# Nanobody substitutions against the ribonuclease P protein

The target is the protein component of ribonuclease P from Gammaproteobacteria, part of the enzyme that trims the 5′ ends of precursor tRNAs.

Target sequence: MPCAYTRQKRLTKTGEFNRVFLARNRIQDRLFSLVYAISDQERARLGLAIAKKNLRRAVDRNRVKRLTRESFRQSWGDLPALDIVVLAKKEVRLASNKQIFQSLESFWQKLMGK

Starting nanobody (VHH): QVQLQESGGGLVQPGGSLRLSCAASGFTVSSYGMNWVRQAPGEGREWVSSIGSKGGNTYYADSVKGRFTIARDNVKNTLYLLMDSLKSDDTAVYYCARISMADGDPVDFTISWGQGTQVTVSS

Predicted complex (target, then binder):
């Protein structure tokens, strides 16, 4: 069965983002900062926060959103039940698709070792 | 100087009620999302409730829904948590917290915390 990114896998409410930020669990690299918290759902959920000042062009923001969602979708079945917010840094604009996937995969592996 | 000062904690019997206050200075409480977080002994911090900056949408952890109410008084620049039907599991230090994002960028978020107020629900 394909691992579709659905509304059930998405963090969308302001309160859900605040809960994750206030848990203060963070891992990061040059391209991204990830904050996370234990989820009140049975499976992992993904939130995205990309400030326009970091990626001015909508096409750049959409590329990063698409790549992040696809990477998450591929790992979703193996991730623990965490709520995860991915924060894109400005350095992601010049990163290749391969660099973005490598960064995100490294994060998923770290979260799986919990 | 952002400062948050919690008060109103104390000892209460199961089923009882308390109202916590968080007096804010150095910023306007209605301009930010405001939060209550609690920490039981030997536990990590657990999010309790949030209220949004505009419109005042409220959010609650499942463990407190229907029993706790978050509110603010913009005249007194104060955040409140009304706690009803208290249980022993609600025993914790309660903190108010403000999340701020420099230039609206969540990568640069900061959290300002108060000192906390102890709530003890005796069995």
């Amino acid at each position: 069965m394909p691992c579709a990114y659905t509304r059930q896998k998405r963090l969308t409410k302001t309160g859900e983002f605040n809960r994750v930020f206030l848990a203060r669990n963070r891992i990061q690299d040059r391209l991204f900062s990830l904050v996370y918290a234990i989820s009140d759902q049975e499976r992992a959920r993904l939130g995205l926060a990309i400030a326009k000042k970091n990626l001015r062009r909508a096409v750049d923001r959409n590329r990063v959103k698409r790549l992040t969602r696809e990477s998450f979708r591929q790992s979703w079945g193996d991730l623990p039940a965490l709520d995860i917010v991915v924060l894109a840094k400005k350095e992601v604009r010049l990163a290749s698709n391969k660099q973005i996937f490598q960064s995100l995969e490294s994060f998923w592996q770290k979260l799986m070792g919990k | 100087q952002v400062q948050l000062q919690e008060s109103g904690g104390g000892l209460v019997q199961p089923g009882g009620s308390l109202r916590l206050s968080c007096a804010a200075s150095g910023f306007t409480v209605s301009s930010y999302g405001m939060n209550w977080v609690r920490q039981a002994p030997g536990e990590g911090r657990e999010w309790v409730s949030s209220i949004g900056s505009k419109g005042g949408n409220t959010y609650y952890a499942d463990s407190v829904k229907g029993r706790f109410t978050i509110a603010r008084d913009n005249v007194k620049n104060t955040l409140y948590l009304l706690m009803d039907s208290l249980k022993s599991d609600d025993t914790a230090v309660y903190y108010c917290a403000r999340i701020s994002m420099a230039d609206g960028d969540p990568v640069d978020f900061t959290i300002s915390w108060g000192q906390g107020t102890q709530v003890t629900v005796s069995s």

The site spans a helix bearing target N18, F21 and L22, strands bearing R26, V35 and L87, and a stretch around K53. The binder covers it mainly with CDR3, helped by the other CDRs and the framework. Numbering runs sequentially along each chain and follows no antibody scheme.

All structures and outcomes here are computed, not measured. Each step modifies the current lead, meaning the best design so far, and is compared with it.

## Step 1: S100->L

S100->L, in CDR3, underperforms the starting design by a wide margin in silico. The serine has no stable target contact, and the variant cannot be placed reliably, so contacts do not explain the loss. A larger, hydrophobic side chain may disturb the loop's shape.

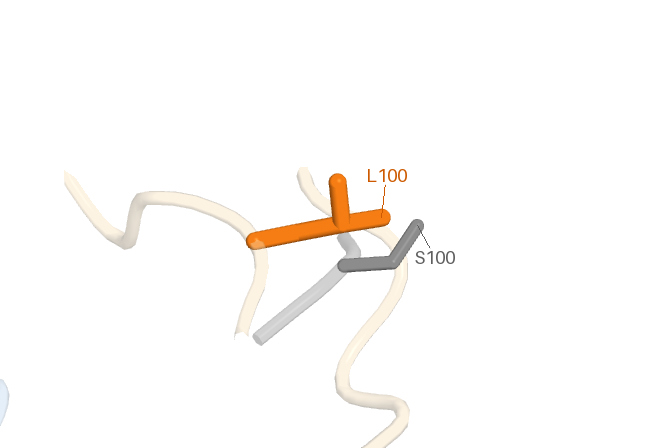
S100->L overlaid on the earlier pose, with the old side chain gray and the new one orange; target residues, blue in other close-ups, are too distant to appear. The close-ups each come from a single predicted structure, whose polar contacts are dashed; the text follows the consensus of the predictions, so the two can differ.

## Step 2: F109->I and I111->W

Together, the CDR3 substitutions F109->I and I111->W heavily underperform in silico. In the lead, binder F109 lies against target F21, R26 and V35, while binder I111 meets target L22 and R24. The variant has no dependable pose. Reshaping both side chains probably spoils the fit, though their effects cannot be separated here.

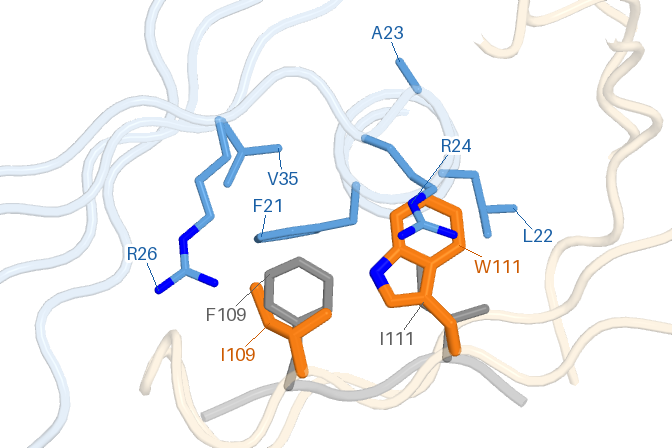
F109->I and I111->W with target F21, L22, R24, R26 and V35.

## Step 3: D105->G

With D105->G in CDR3, the design underperforms badly in silico. The aspartate rests against target A51 and K53, forms a salt bridge with K53 and hydrogen-bonds to N54. No convincing complex emerges with glycine, plausibly because it removes the side chain and loosens the loop.

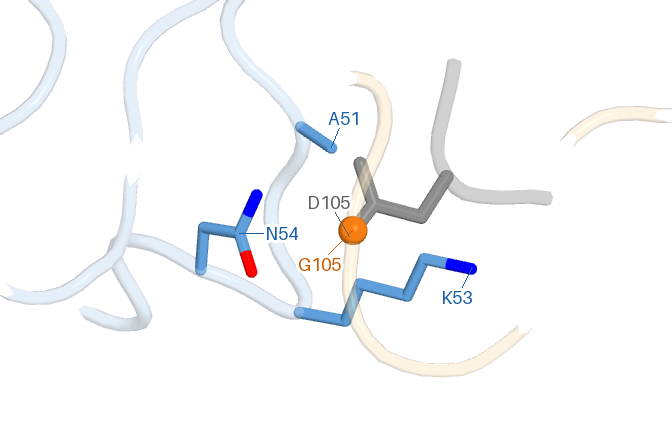
D105->G with target A51, K53 and N54.

## Step 4: Y59->P and A97->V

Combining Y59->P in CDR2 with A97->V in CDR3 underperforms in silico. Binder Y59 covers target T14 and G15, whereas binder A97 only grazes target L22. The variant's placement is uncertain. Proline removes an aromatic surface and restricts the backbone, but the bulkier valine could also contribute.

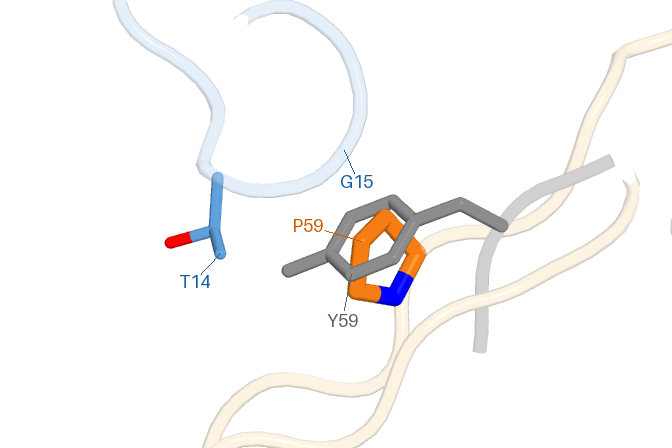
Y59->P with target T14 and G15.

## Step 5: D105->N and P106->D

The CDR3 pair D105->N and P106->D underperforms the current lead in silico. Asparagine lacks the charge that pairs binder D105 with target K53, and the new aspartate replaces a proline seated on nonpolar target F21, A49 and L87. Either change could hurt, and there is no trustworthy pose to help distinguish them.

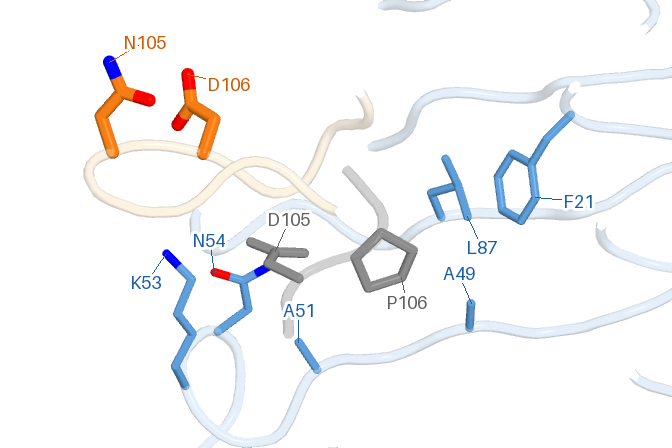
D105->N and P106->D overlaid on the earlier pose, with target F21, A49, A51, K53, N54 and L87.

## Step 6: F109->Y

F109->Y outperforms the starting design in silico and becomes the current lead. The ring stays against target F21 and V35, loses its packing with R26 in this model, and gains a hydrogen bond to the backbone of F21. Tyrosine is phenylalanine plus a hydroxyl, so the likely benefit is an added polar anchor with little change in shape.

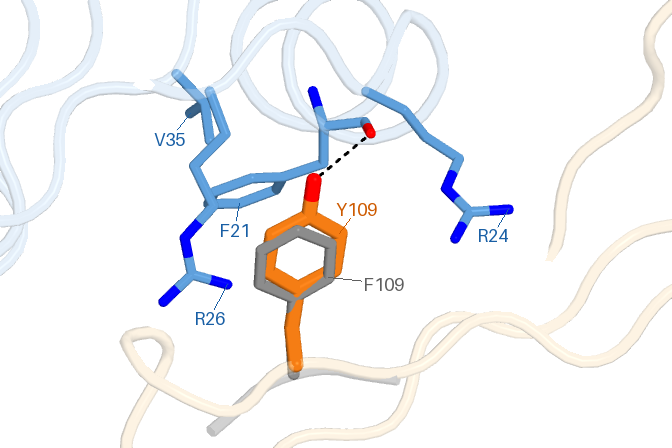
F109->Y with target F21, R24, R26 and V35.

## Step 7: P106->Y

In silico, P106->Y underperforms severely. The lead's proline sits on target F21 and L87, while the tyrosine variant finds no reliable binding mode. Proline is compact and limits backbone motion, and a large aromatic residue probably reproduces neither its fit nor the bend it gives CDR3.

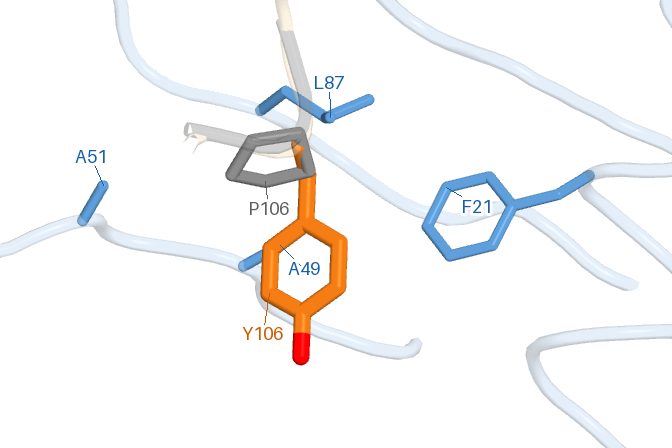
P106->Y with target F21, A49, A51 and L87.

## Step 8: Y109->T

The Y109->T variant greatly underperforms the current lead in silico. Tyrosine contacts target F21 and V35 and bonds to the F21 backbone; with threonine, the complex is unresolved. Threonine also has a hydroxyl, but presumably lacks the reach and flat surface to replace the ring.

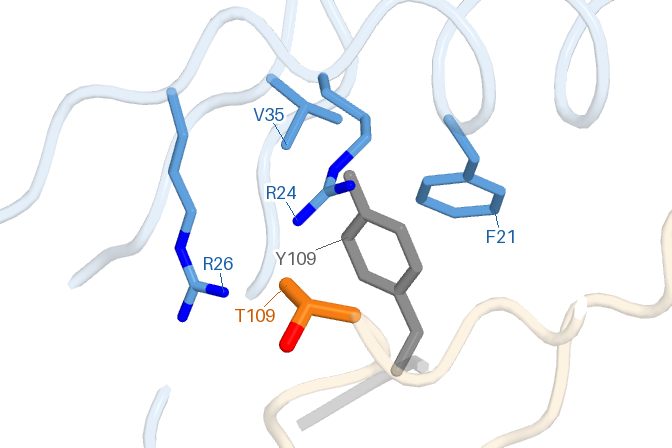
Y109->T overlaid on the earlier pose, with target F21, R24, R26 and V35.

## Step 9: N57->S and A102->P

N57->S in CDR2 and A102->P in CDR3 together outperform in silico, and both are carried forward. Binder position 57 makes no persistent target contact before or after, and position 102 loses its faint contact with target K53. Contacts therefore do not explain the gain. Proline might steady CDR3, but neither substitution is tested alone.

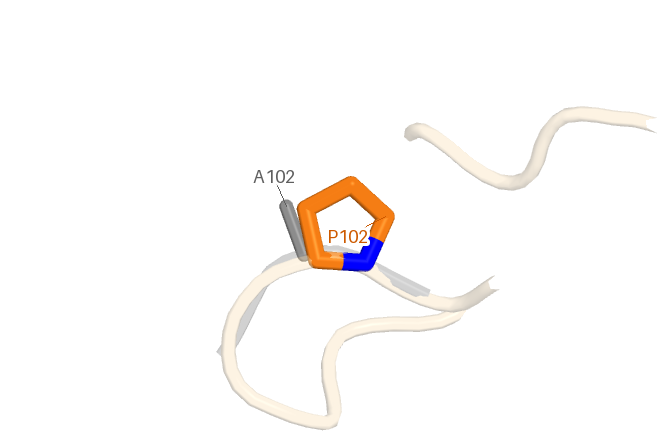
A102->P, with no target residue near enough to be drawn.

## Step 10: Y109->W

Y109->W underperforms by a large margin in silico. Like tyrosine in the current lead, tryptophan touches target F21, R26 and V35 and hydrogen-bonds to the F21 backbone. Binder P106 even gains contact with target A49, so the contacts leave the loss unexplained. The larger ring may reach the same partners only with strain.

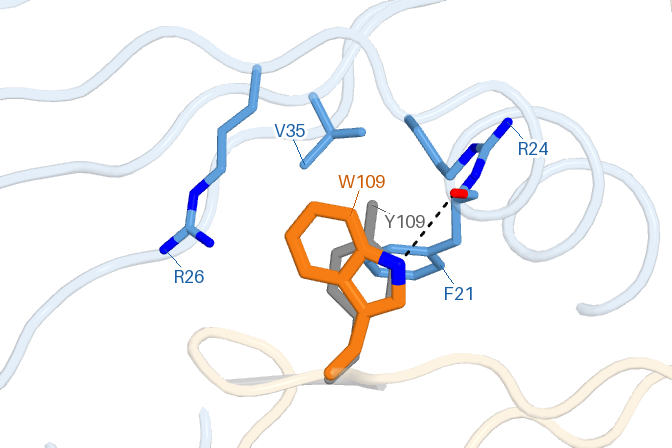
Y109->W with target F21, R24, R26 and V35.

## Step 11: D105->E

The design carrying D105->E underperforms in silico. Glutamate keeps the hydrogen bond to target N54 but loses the K53 salt bridge and the packing against A51 and K53. Elsewhere, binder P106 trades target L87 for A49, and binder V37 meets target L22. Since the charge is unchanged, the extra methylene probably puts the carboxylate in a less useful place.

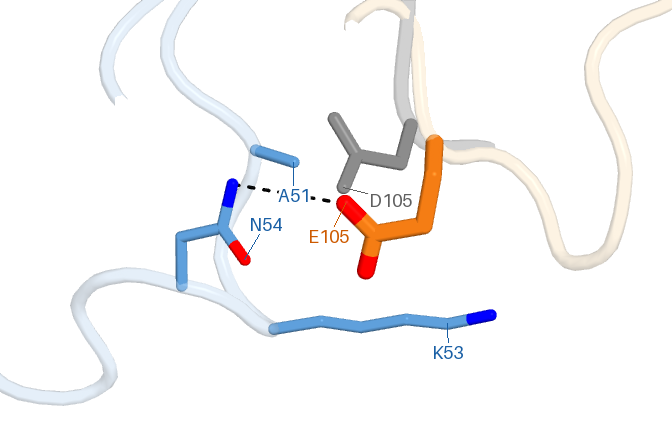
D105->E with target A51, K53 and N54.

## Step 12: V107->E

V107->E, in CDR3, underperforms the current lead in silico. Both residues make a backbone hydrogen bond to target R26 and contact K89. Glutamate adds a salt bridge to target R26 and a hydrogen bond to S33 but gives up L87, while binder P106 picks up target A49. The new polar bonds may not repay the lost hydrophobic packing and the cost of stripping water from a charge.

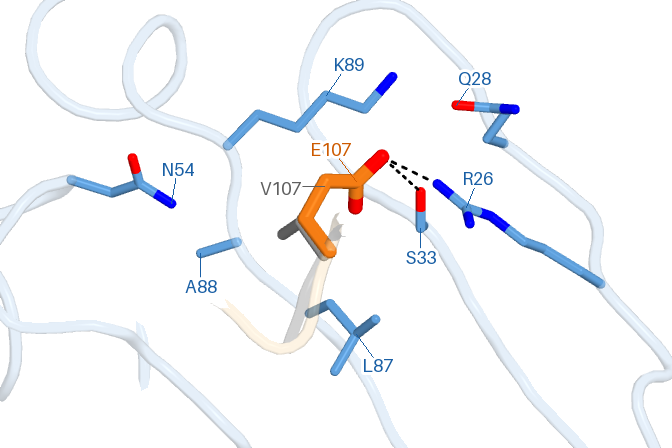
V107->E with target residues including R26, S33, L87 and K89.

## Step 13: G52->D

With G52->D in CDR2, the design outperforms in silico and takes over as the current lead. Glycine has no lasting target contact, whereas aspartate rests against target T14. Binder P106 also gains target A49, although that happens in underperforming variants too. The added surface against T14 is the likelier explanation, as no new salt bridge appears.

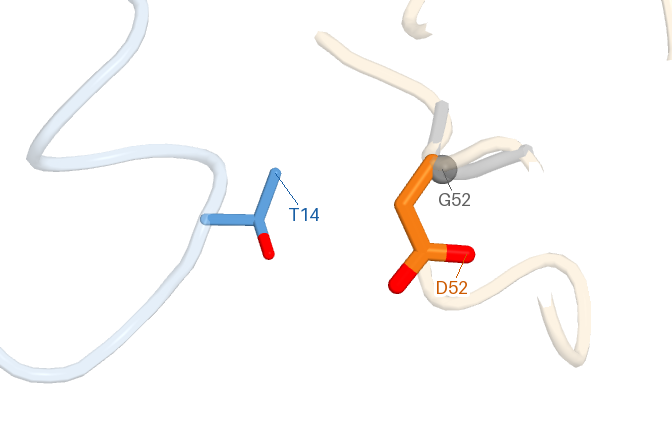
G52->D with target T14.

## Step 14: G104->P

G104->P, in CDR3, strongly underperforms in silico. Glycine only brushes target A51, and proline only brushes N54. The larger change is next door, where binder D105 loses its salt bridge to target K53 and its packing with A51 and K53, although binder V107 gains target S33. Proline probably forbids a backbone shape needed to position D105.

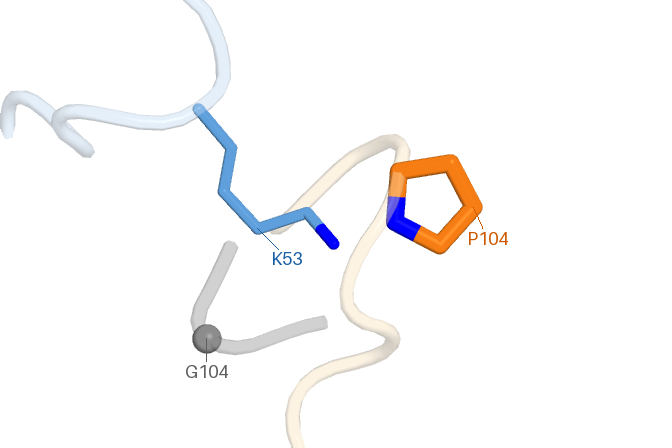
G104->P with target K53, the earlier binder overlaid on the new pose.

## Step 15: I111->W

On its own, I111->W underperforms in silico. Tryptophan keeps target L22, loses R24, and adds packing and a backbone hydrogen bond with target F21. Meanwhile, binder N35 loses target L22, binder I99 loses target N18 and L22, and binder K65 approaches the like-charged target K13. The bulky ring seems to make its own contacts at the expense of others.

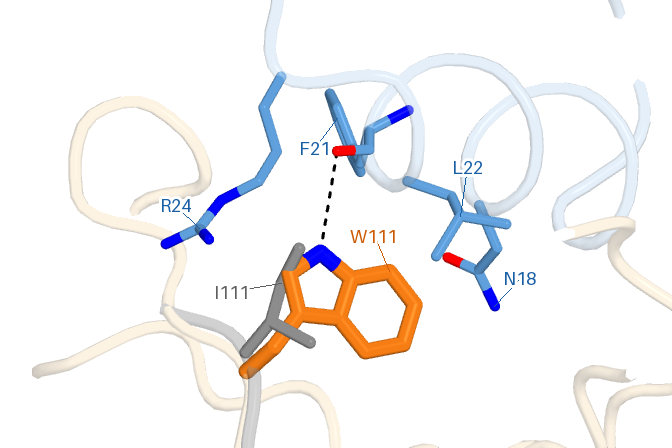
I111->W with target N18, F21, L22 and R24.

## Step 16: I111->P

In silico, the I111->P variant underperforms drastically. Isoleucine lies against target L22 and R24, but the proline variant cannot be positioned with confidence. Proline has less reach and no backbone NH, so it may disrupt both that packing and the base of CDR3.

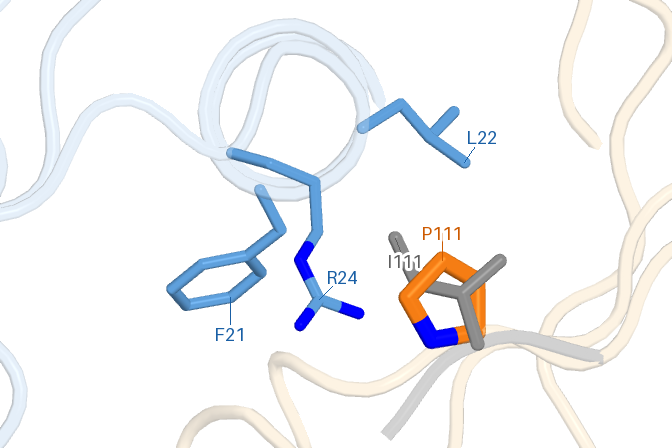
I111->P overlaid on the earlier pose, with target F21, L22 and R24.

## Step 17: G33->D

G33->D, in CDR1, outperforms the current lead in silico and is kept. Where glycine makes no consistent contact, aspartate hydrogen-bonds to target N18. A carboxylate is a good acceptor for an asparagine amide, so the gain plausibly comes from an extra attachment to the target helix.

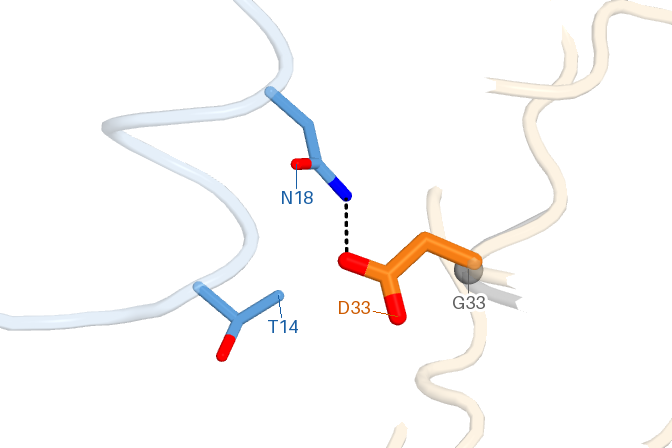
G33->D with target T14 and N18.

## The resulting design

The best design overall carries G33->D, G52->D, N57->S, A102->P and F109->Y. It far outperforms the start in silico, and its interface is predicted with confidence.

Final sequence: QVQLQESGGGLVQPGGSLRLSCAASGFTVSSYDMNWVRQAPGEGREWVSSIDSKGGSTYYADSVKGRFTIARDNVKNTLYLLMDSLKSDDTAVYYCARISMPDGDPVDYTISWGQGTQVTVSS

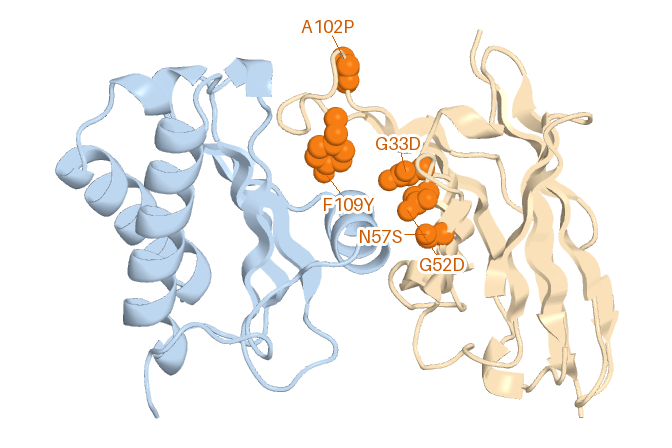
The whole final complex, with the target pale blue, the binder pale orange and the side chains that differ from the start as orange spheres.

## What this target wants from a binder

The predictions favor a closely fitted, largely nonpolar center around target F21 and L22, covered by binder I99, M101, Y109, I111 and W113. Tyrosine is the best residue tried at 109, combining ring packing with a hydrogen bond to the target backbone. Isoleucine is preferred at 111, and compact, nonpolar P106 and V107 suit the surface around target L87.

Around that center, the predictions favor short acidic side chains in particular places: binder D105 at target K53 and N54, binder D33 at target N18, and binder D52 at target T14. Binder S57 and P102 are supported only as a pair.

The predictions argue against tryptophan at binder 109 or 111, threonine at 109, tyrosine at 106, glutamate at 107, and lengthening or removing the side chain at 105. They also disfavor proline at 104 or 111 and leucine at 100. Small residues such as binder S100 and G104 are worth keeping even with little target contact, probably because they let CDR3 present its other side chains.